The binder covers a patch of loops, a short strand and neighboring helices on its target, a DUF2470 domain-containing protein. All structures and outcomes here are computed predictions, so real binding may differ.

Target: MLRRPGRAGSAQPPARGRTRRDQYSGGMPHTFDDETLTGVLGHMNRDHSDDNLLIARAFSPIADVISATMTTFDGAAGQWHVITADGVEDVIQVPWPGGEIAERREVRREIVALYDAACARLGVDARPHD

Starting antibody Fv: VH: QVQLQESGPGLVKPSETLSLTCTVSGFSISSHLLHWVRQAPGKGLEWLGVIKFRGKTHYNTPFTSRLTISVDTSKNQFSLKLSSVTAADTAVYYCARFDIIALDHWGQGTLVTVSS VL: EIVLTQSPDFQSVTPKEKVTITCRASQSVFNFLHWYQQKPDQSPKLLIKHASTLESGIPSRFSGSGSGTDFTLTINSLEAEDAATYYCQQSIHQLLTFGQGTKLEIK

Here is the predicted structure of the unmutated complex.
């Protein structure tokens, strides 16, 4: 069971439920089905919470991020809810390093690439990948 | 409507401190990071640095000992100080807005000349 | 530091021709590579972000391609107003770097 950090009272809710134009996709990112979202988000938040934090620290415009939870993603980007040391909350989006995607297997590839990019940005040695 | 405007003295003496301010309109300095970039006459673009929200700074390596970037959110202002300047610091100085992945809006730039 | 090397440094071009400018990174920048146009005495202007995404308001004759270390900016059917200096820039590292620039002049 994932533990979620407490919210500061002034933060926006996570961007859950935002609808990308489902009935119009001319140039809009791919929207993944609920099974794919649940599976990937569950895996990232349960098994790779440290990776979420590294990604958020690397790409967040806000310093001192101490907690990050992946909240959604689409064909263009992943989205994380972040919390700072003094309880400020925000939502960040980070584009996929390889560009737009449309398939579940591409999501894993891009998350691995994004983790590697985060390590490069922070000057941290990346762990080996399978 | 998004606009950035650099201001400050156009002439600075060697060994003194160059000081510039960037004033923005059409967005809040709390919603986007701002970067400083400069361009010596006839030369390319050189990134100087950024201050993240909550004060962490990242400076280009040659400037780490001389550069201070700061923000005043109450005045919607973004500032640069470069100490111990020489003629090599003569350049047009730009502030630019970072929109997640790229510098999407730039100020008009201000020329600073370092000369006796 | 990630060094971006553009080619060519300078090119004299004829209107209506196709122009290709390259940018090579010293290490992978994934798709975190962007292109800017700077006309004489003007500020840089974002053309293409994330390797291939055209910025709003930029004419469709501009396009970008590439990933990793090798990137290309293409101008199809060049117009006289495209005379400018073009820069690539990476944002994979917190220390942002620009290419040295490519100057295009119209014959």

H: and L: mark the binder's heavy and light chains, and unprefixed residues belong to the target. Numbering is sequential along each chain. Each candidate is built on the template, the best design so far.

## Candidate 1

H:Arg54 lies against Ile62 and Thr84 and forms salt bridges with Asp64 and Asp86, while L:Phe32 meets Phe59 and Pro97. With H:R54V and L:F32L, how would the binder fare against the template?

Likely far worse. No reliable complex emerges, so the cause is uncertain: the lost charge, the lost ring, or both.

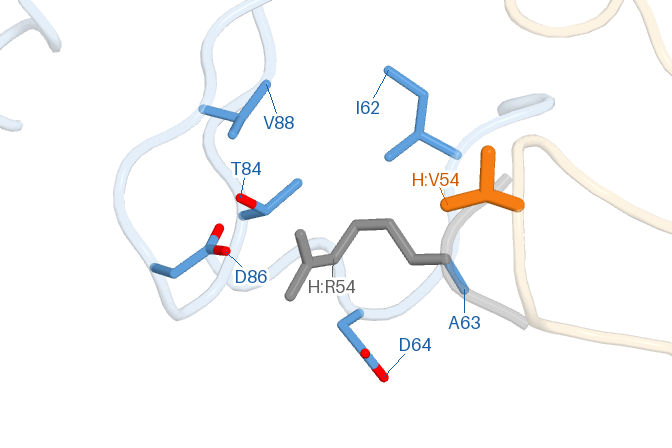
H:R54V is overlaid on the template's pose, with the old side chain gray, the new one orange and target residues, including Asp64 and Asp86, blue. These views use one predicted model apiece and draw its polar contacts as dashes; the discussion ignores those that don't recur across predictions.

## Candidate 2

H:Asp99 has no lasting contact, L:Asn31 touches Pro97 and Gly98, and L:Ile92 rests on Ala117. Do H:D99Y, L:N31I and L:I92L make a gain, a loss or neither?

A large predicted gain, and this becomes the template. L:Ile31 keeps a backbone hydrogen bond to Pro97 and also reaches Gly99, while the backbone of L:Leu92 bonds to Arg121. H:Tyr99 finds no steady partner, so the light chain probably contributes most, though no substitution is isolated.

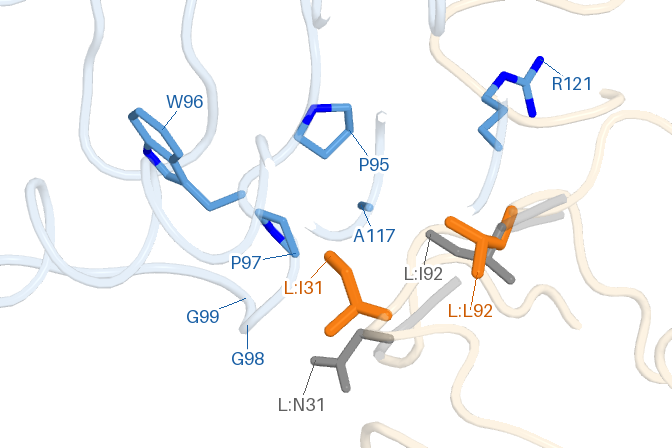
L:N31I and L:I92L appear with Pro97, Gly99, Ala117 and Arg121.

## Candidate 3

Suppose H:Y99D restores aspartate at that idle position, and L:I31M replaces the isoleucine covering Pro97 to Gly99. Would the binder be poorer?

No, it is predicted to be better, and both substitutions carry forward. The pose shifts, L:Met31 covers the same loop, H:Asp99 grazes Gln23, and L:His50 bonds to the Trp96 backbone. Flexible methionine may fit the loop more easily, but the reversion could also help.

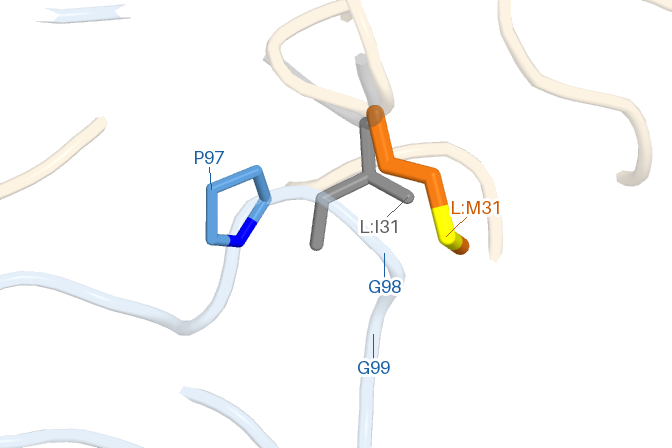
L:I31M faces Pro97, Gly98 and Gly99, with the old binder overlaid on the new pose.

## Candidate 4

H:Lys52 bonds to the Ser60 backbone and touches Pro61. L:Phe30 spans Pro97, Ala113, Asp116 and Ala117. How would H:K52Y with L:F30G compare?

Likely far worse. The binder moves, H:Tyr52 meets Leu122, and L:Gly30 only brushes Pro97. Both substitutions plausibly remove an anchor.

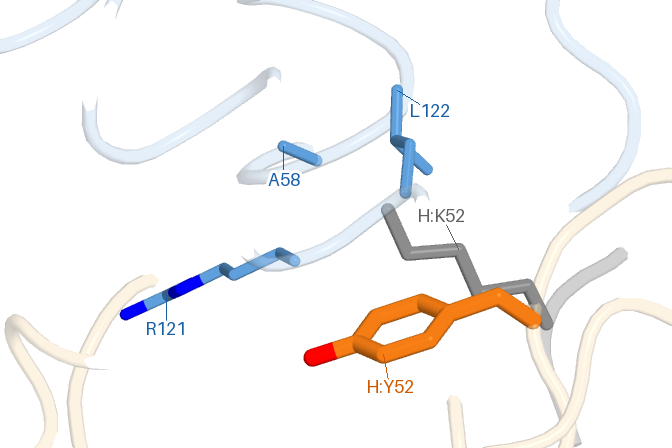
H:K52Y sits near Arg121 and Leu122, with the old binder overlaid on the new pose.

## Candidate 5

H:Ser31 has no regular partner, while L:Met31 lines the Pro97 loop. Is H:S31Y with L:M31E a gain, a loss or neutral?

A large computed loss. H:Tyr31 picks up Pro14 and Gly17, but L:Glu31 loses Gly99 and the backbone bond to Pro97. Charge may be costly against this uncharged loop, though either substitution could be responsible.

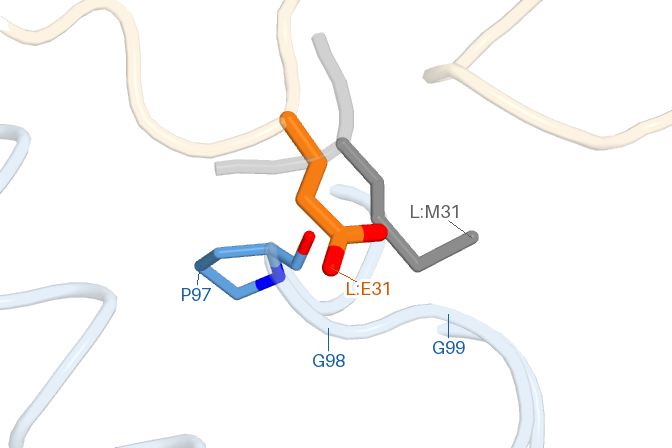
L:M31E is shown beside Pro97, Gly98 and Gly99.

## Candidate 6

H:Lys52 holds Ser60 and Pro61, H:Ile101 touches Tyr24 and Pro95, and L:Phe32 meets Phe59 and Pro97. Would H:K52D, H:I101V and L:F32M make a poorer binder?

Yes, a far poorer one is expected, with no dependable pose. Reversing a charge while altering two nonpolar contacts may remove too much support.

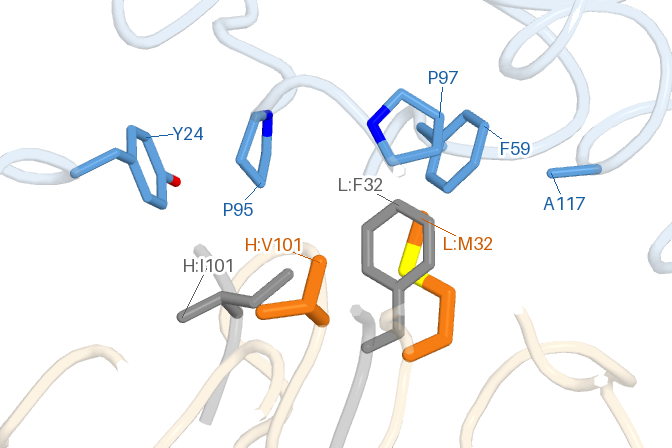
L:F32M and H:I101V appear with Tyr24, Phe59, Pro95 and Pro97.

## Candidate 7

H:Ile100 contacts Tyr24 and Pro95, L:Phe32 contacts Phe59 and Pro97, and L:Thr53 bonds to Tyr24 and touches Ser25. How would H:I100L, L:F32M and L:T53S fare?

Likely far worse than the template. In a shifted pose, H:Leu100 trades Tyr24 for Arg18, L:Met32 loses Phe59, and L:Ser53 has no steady contact. Losing touch with these aromatic residues may explain the drop.

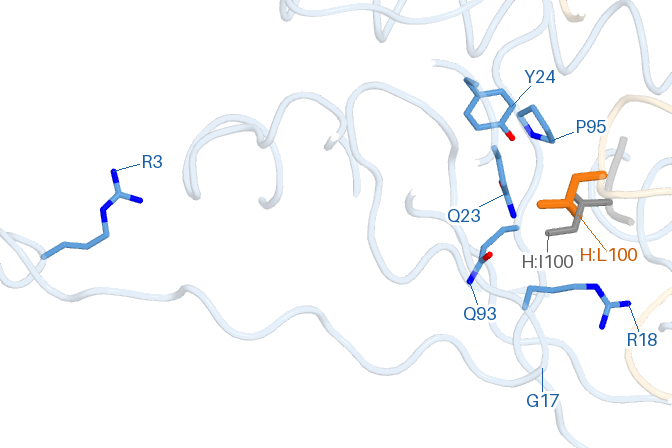
H:I100L is shown among Arg18, Tyr24 and Pro95.

## Candidate 8

H:Ile101 rests on Tyr24 and Pro95. Would you call H:I101L alone a gain, a loss or neutral?

The prediction is a large loss. Leucine keeps Pro95 but exchanges Tyr24 for Phe59, and the displaced binder loses its bond to Trp96. The two side chains are equal in size, so branching appears to matter here.

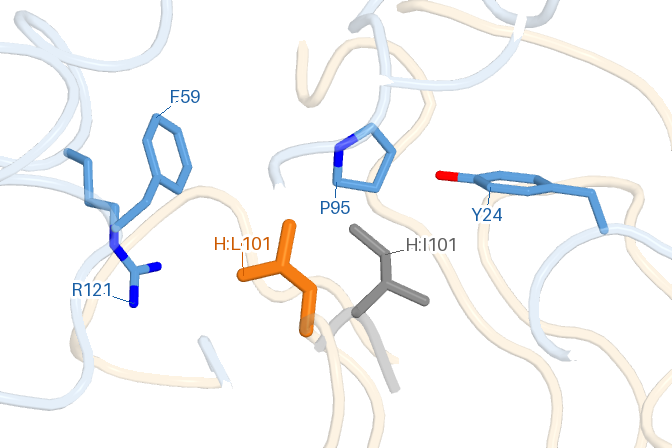
H:I101L appears with Tyr24, Phe59 and Pro95.

## Candidate 9

H:Arg54 pairs with Asp86, L:Phe30 bridges Pro97 and the Ala117 helix, and the L:Ser91 backbone bonds to Arg121. Given H:R54G, L:F30A and L:S91Y, would binding suffer?

Yes, it is predicted to suffer greatly, and no trustworthy pose shows why. Two large contacting side chains vanish, and tyrosine may crowd the serine's site.

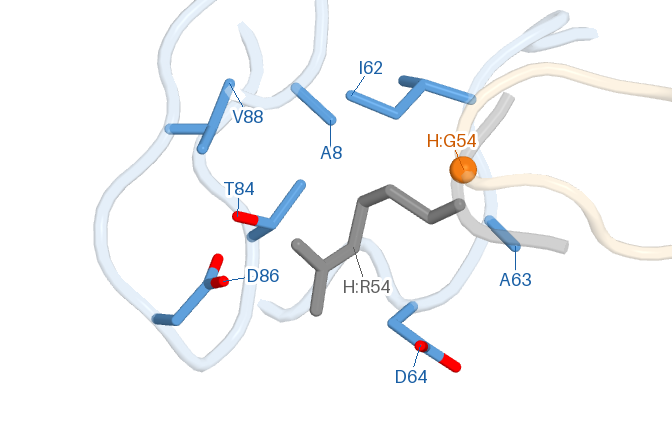
H:R54G is overlaid on the template's pose near Ile62, Thr84 and Asp86.

## Candidate 10

H:Leu33 touches Pro61, H:Arg54 reaches Ile62, Thr84 and Asp86, and L:Leu92 engages Ala117 and Arg121. Where would H:L33N, H:R54S and L:L92I leave the binder?

Likely far behind the template. The pose changes, both new polar residues merely skim the Pro61 loop, and L:Ile92 lacks the Arg121 bond. A looser hold on that loop probably contributes.

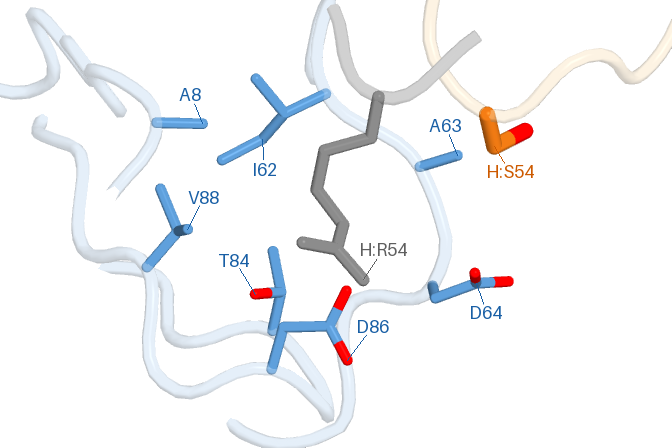
H:R54S is shown with Ala63, Asp64 and Asp86.

## Candidate 11

H:Lys52 holds Ser60 and Pro61, H:Ile101 meets Tyr24 and Pro95, and framework residue L:Lys49 bonds to Gln23. Are H:K52S, H:I101L and L:K49E together a gain, a loss or neutral?

A large modelled loss. L:Glu49 forms a salt bridge with Arg20, but the binder shifts, H:Ser52 scarcely reaches its loop, and H:Leu101 misses Tyr24. Judging by candidate 8, H:I101L could suffice to explain this.

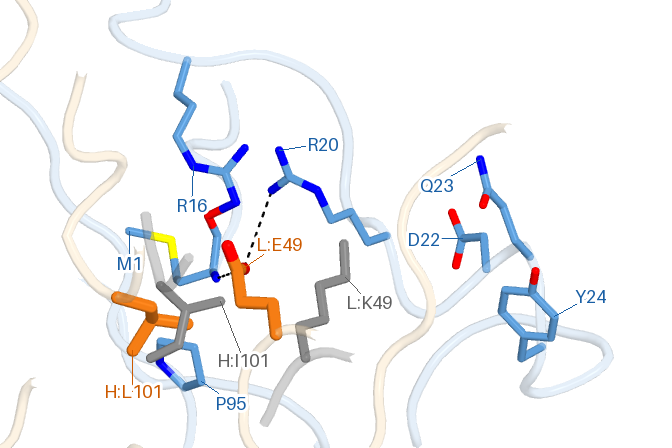
L:K49E and H:I101L appear with Arg20, Gln23, Tyr24 and Pro95.

## Candidate 12

Suppose L:M31G removes the side chain lying along Pro97, Gly98 and Gly99. Would this be a poorer binder?

Yes, it is expected to be poorer. Glycine keeps the backbone bond to Pro97 but loses the packing, suggesting that the side chain adds something of its own.

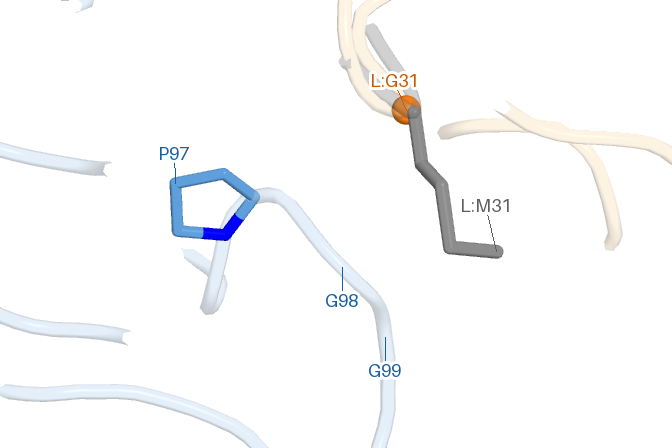
L:M31G is shown against Pro97, Gly98 and Gly99.

## Candidate 13

H:Lys56 touches Ala63, while L:His50 rests on Pro95 and bonds to the Trp96 backbone. How would H:K56M with L:H50L compare with the template?

Likely far worse. H:Met56 retains Ala63, and L:Leu50 contacts Tyr24 and Pro95. Leucine's side chain cannot hydrogen bond, making L:H50L the likelier cause.

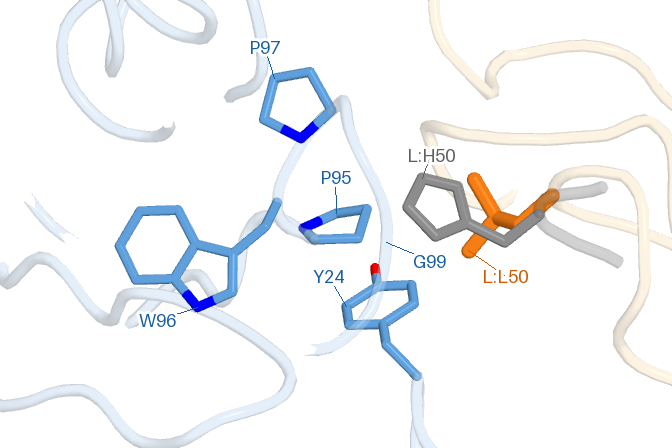
L:H50L appears beside Tyr24, Pro95 and Trp96.

## Candidate 14

L:Leu92 sits on Ala117 and bonds through its backbone to Arg121. Does L:L92N bring a gain, a loss or no change?

A large predicted loss. Asparagine only grazes the helix, and the binder shifts, losing heavy-chain contacts with Pro61 and Ile62. This alanine-rich surface seems to prefer a nonpolar partner.

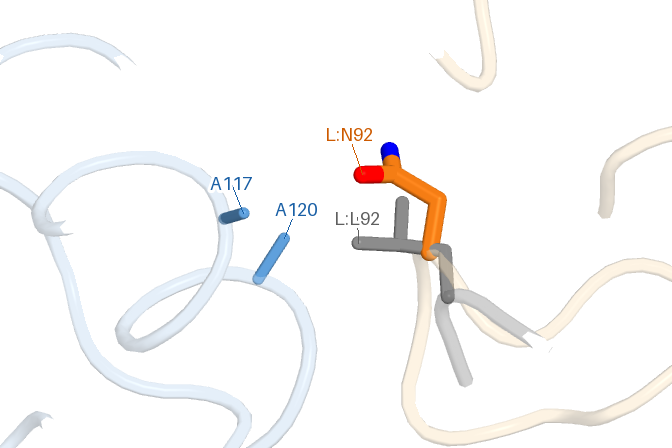
L:L92N faces Ala117 and Ala120.

## Candidate 15

H:Arg54 lies on Ile62 and Thr84 and pairs with Asp86. If H:R54D were present, would the binder be poorer?

Yes, likely poorer. Aspartate just brushes Asp64, and the altered pose loses contacts with Ser60 and Pro61. Repulsion from the acidic patch is a plausible reason.

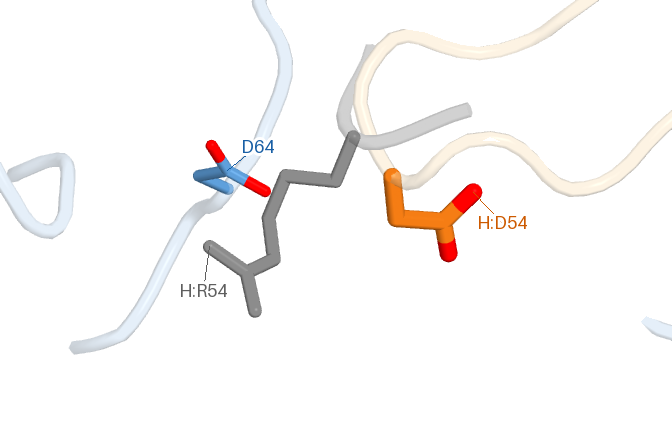
H:R54D sits near Asp64, with the old binder overlaid on the new pose.

## Candidate 16

H:His32, in CDR-H1, makes no consistent target contact. Were the binder to carry H:H32Y, how would it fare?

Likely better, and it becomes the template. Tyrosine lightly touches Pro61, while H:Phe53 loses a backbone bond to Ala63. These contacts do not explain the improvement.

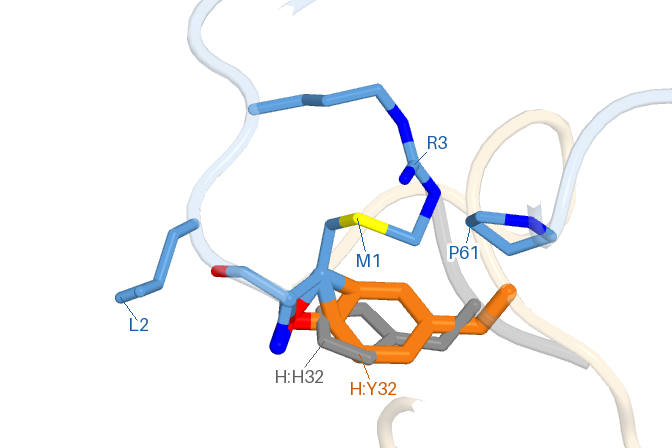
H:H32Y appears with Met1, Leu2, Arg3 and Pro61, with the old binder overlaid on the new pose.

## Candidate 17

L:Met31 covers Pro97 to Gly99, and L:His50 engages Pro95 and Trp96. Is L:M31E with L:H50V a gain, a loss or neutral?

A large computed loss, with no credible pose to inspect. Adding charge and removing a hydrogen bond along one stretch may combine the problems suspected in candidates 5 and 13.

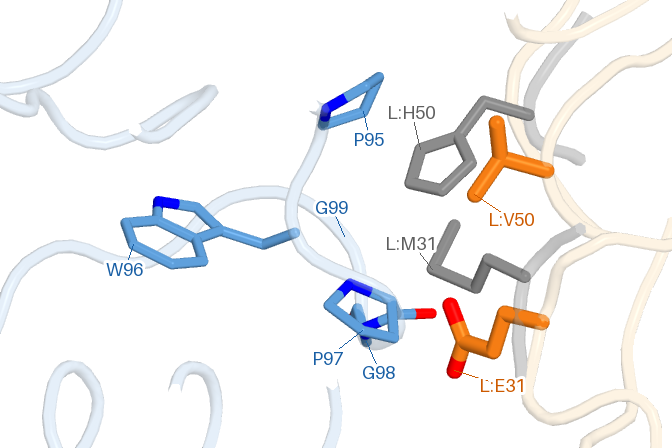
L:M31E and L:H50V are shown along Pro95 to Gly99.

## What the predictions favor

Candidate 16 is the best overall and is predicted to be far better than the start. It carries H:H32Y, L:N31M and L:I92L.

Final design: VH: QVQLQESGPGLVKPSETLSLTCTVSGFSISSYLLHWVRQAPGKGLEWLGVIKFRGKTHYNTPFTSRLTISVDTSKNQFSLKLSSVTAADTAVYYCARFDIIALDHWGQGTLVTVSS VL: EIVLTQSPDFQSVTPKEKVTITCRASQSVFMFLHWYQQKPDQSPKLLIKHASTLESGIPSRFSGSGSGTDFTLTINSLEAEDAATYYCQQSLHQLLTFGQGTKLEIK

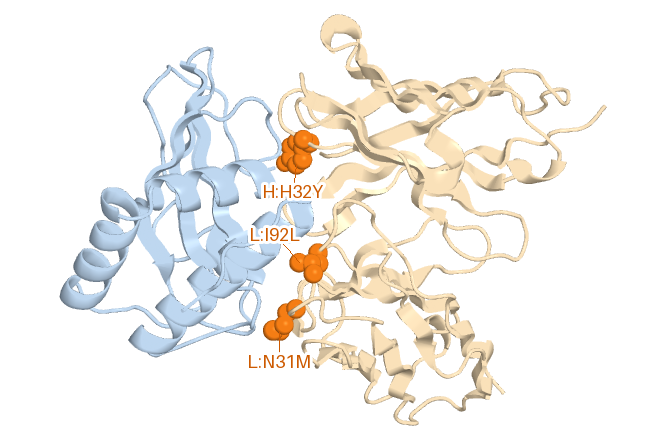
The final complex shows the target in pale blue, the binder in pale orange and side chains changed from the start as orange spheres.

The predictions favor nonpolar cover along Pro95 to Gly99, with methionine at L:31, the branching of isoleucine at H:101, and a hydrogen bond from L:His50. On the Ala117 helix they favor leucine at L:92. Around the Pro61 loop they favor tyrosine at H:32, for unclear reasons, and arginine at H:54, although it has no firm contact in the final complex. The rings of L:Phe30 and L:Phe32, the aliphatic H:Leu33 and H:Ile100, and the backbone-binding H:Lys52 also look worth keeping, though each is only changed alongside others.

They disfavor glycine and probably glutamate at L:31, asparagine at L:92, aspartate at H:54, and even the seemingly mild swap to leucine at H:101.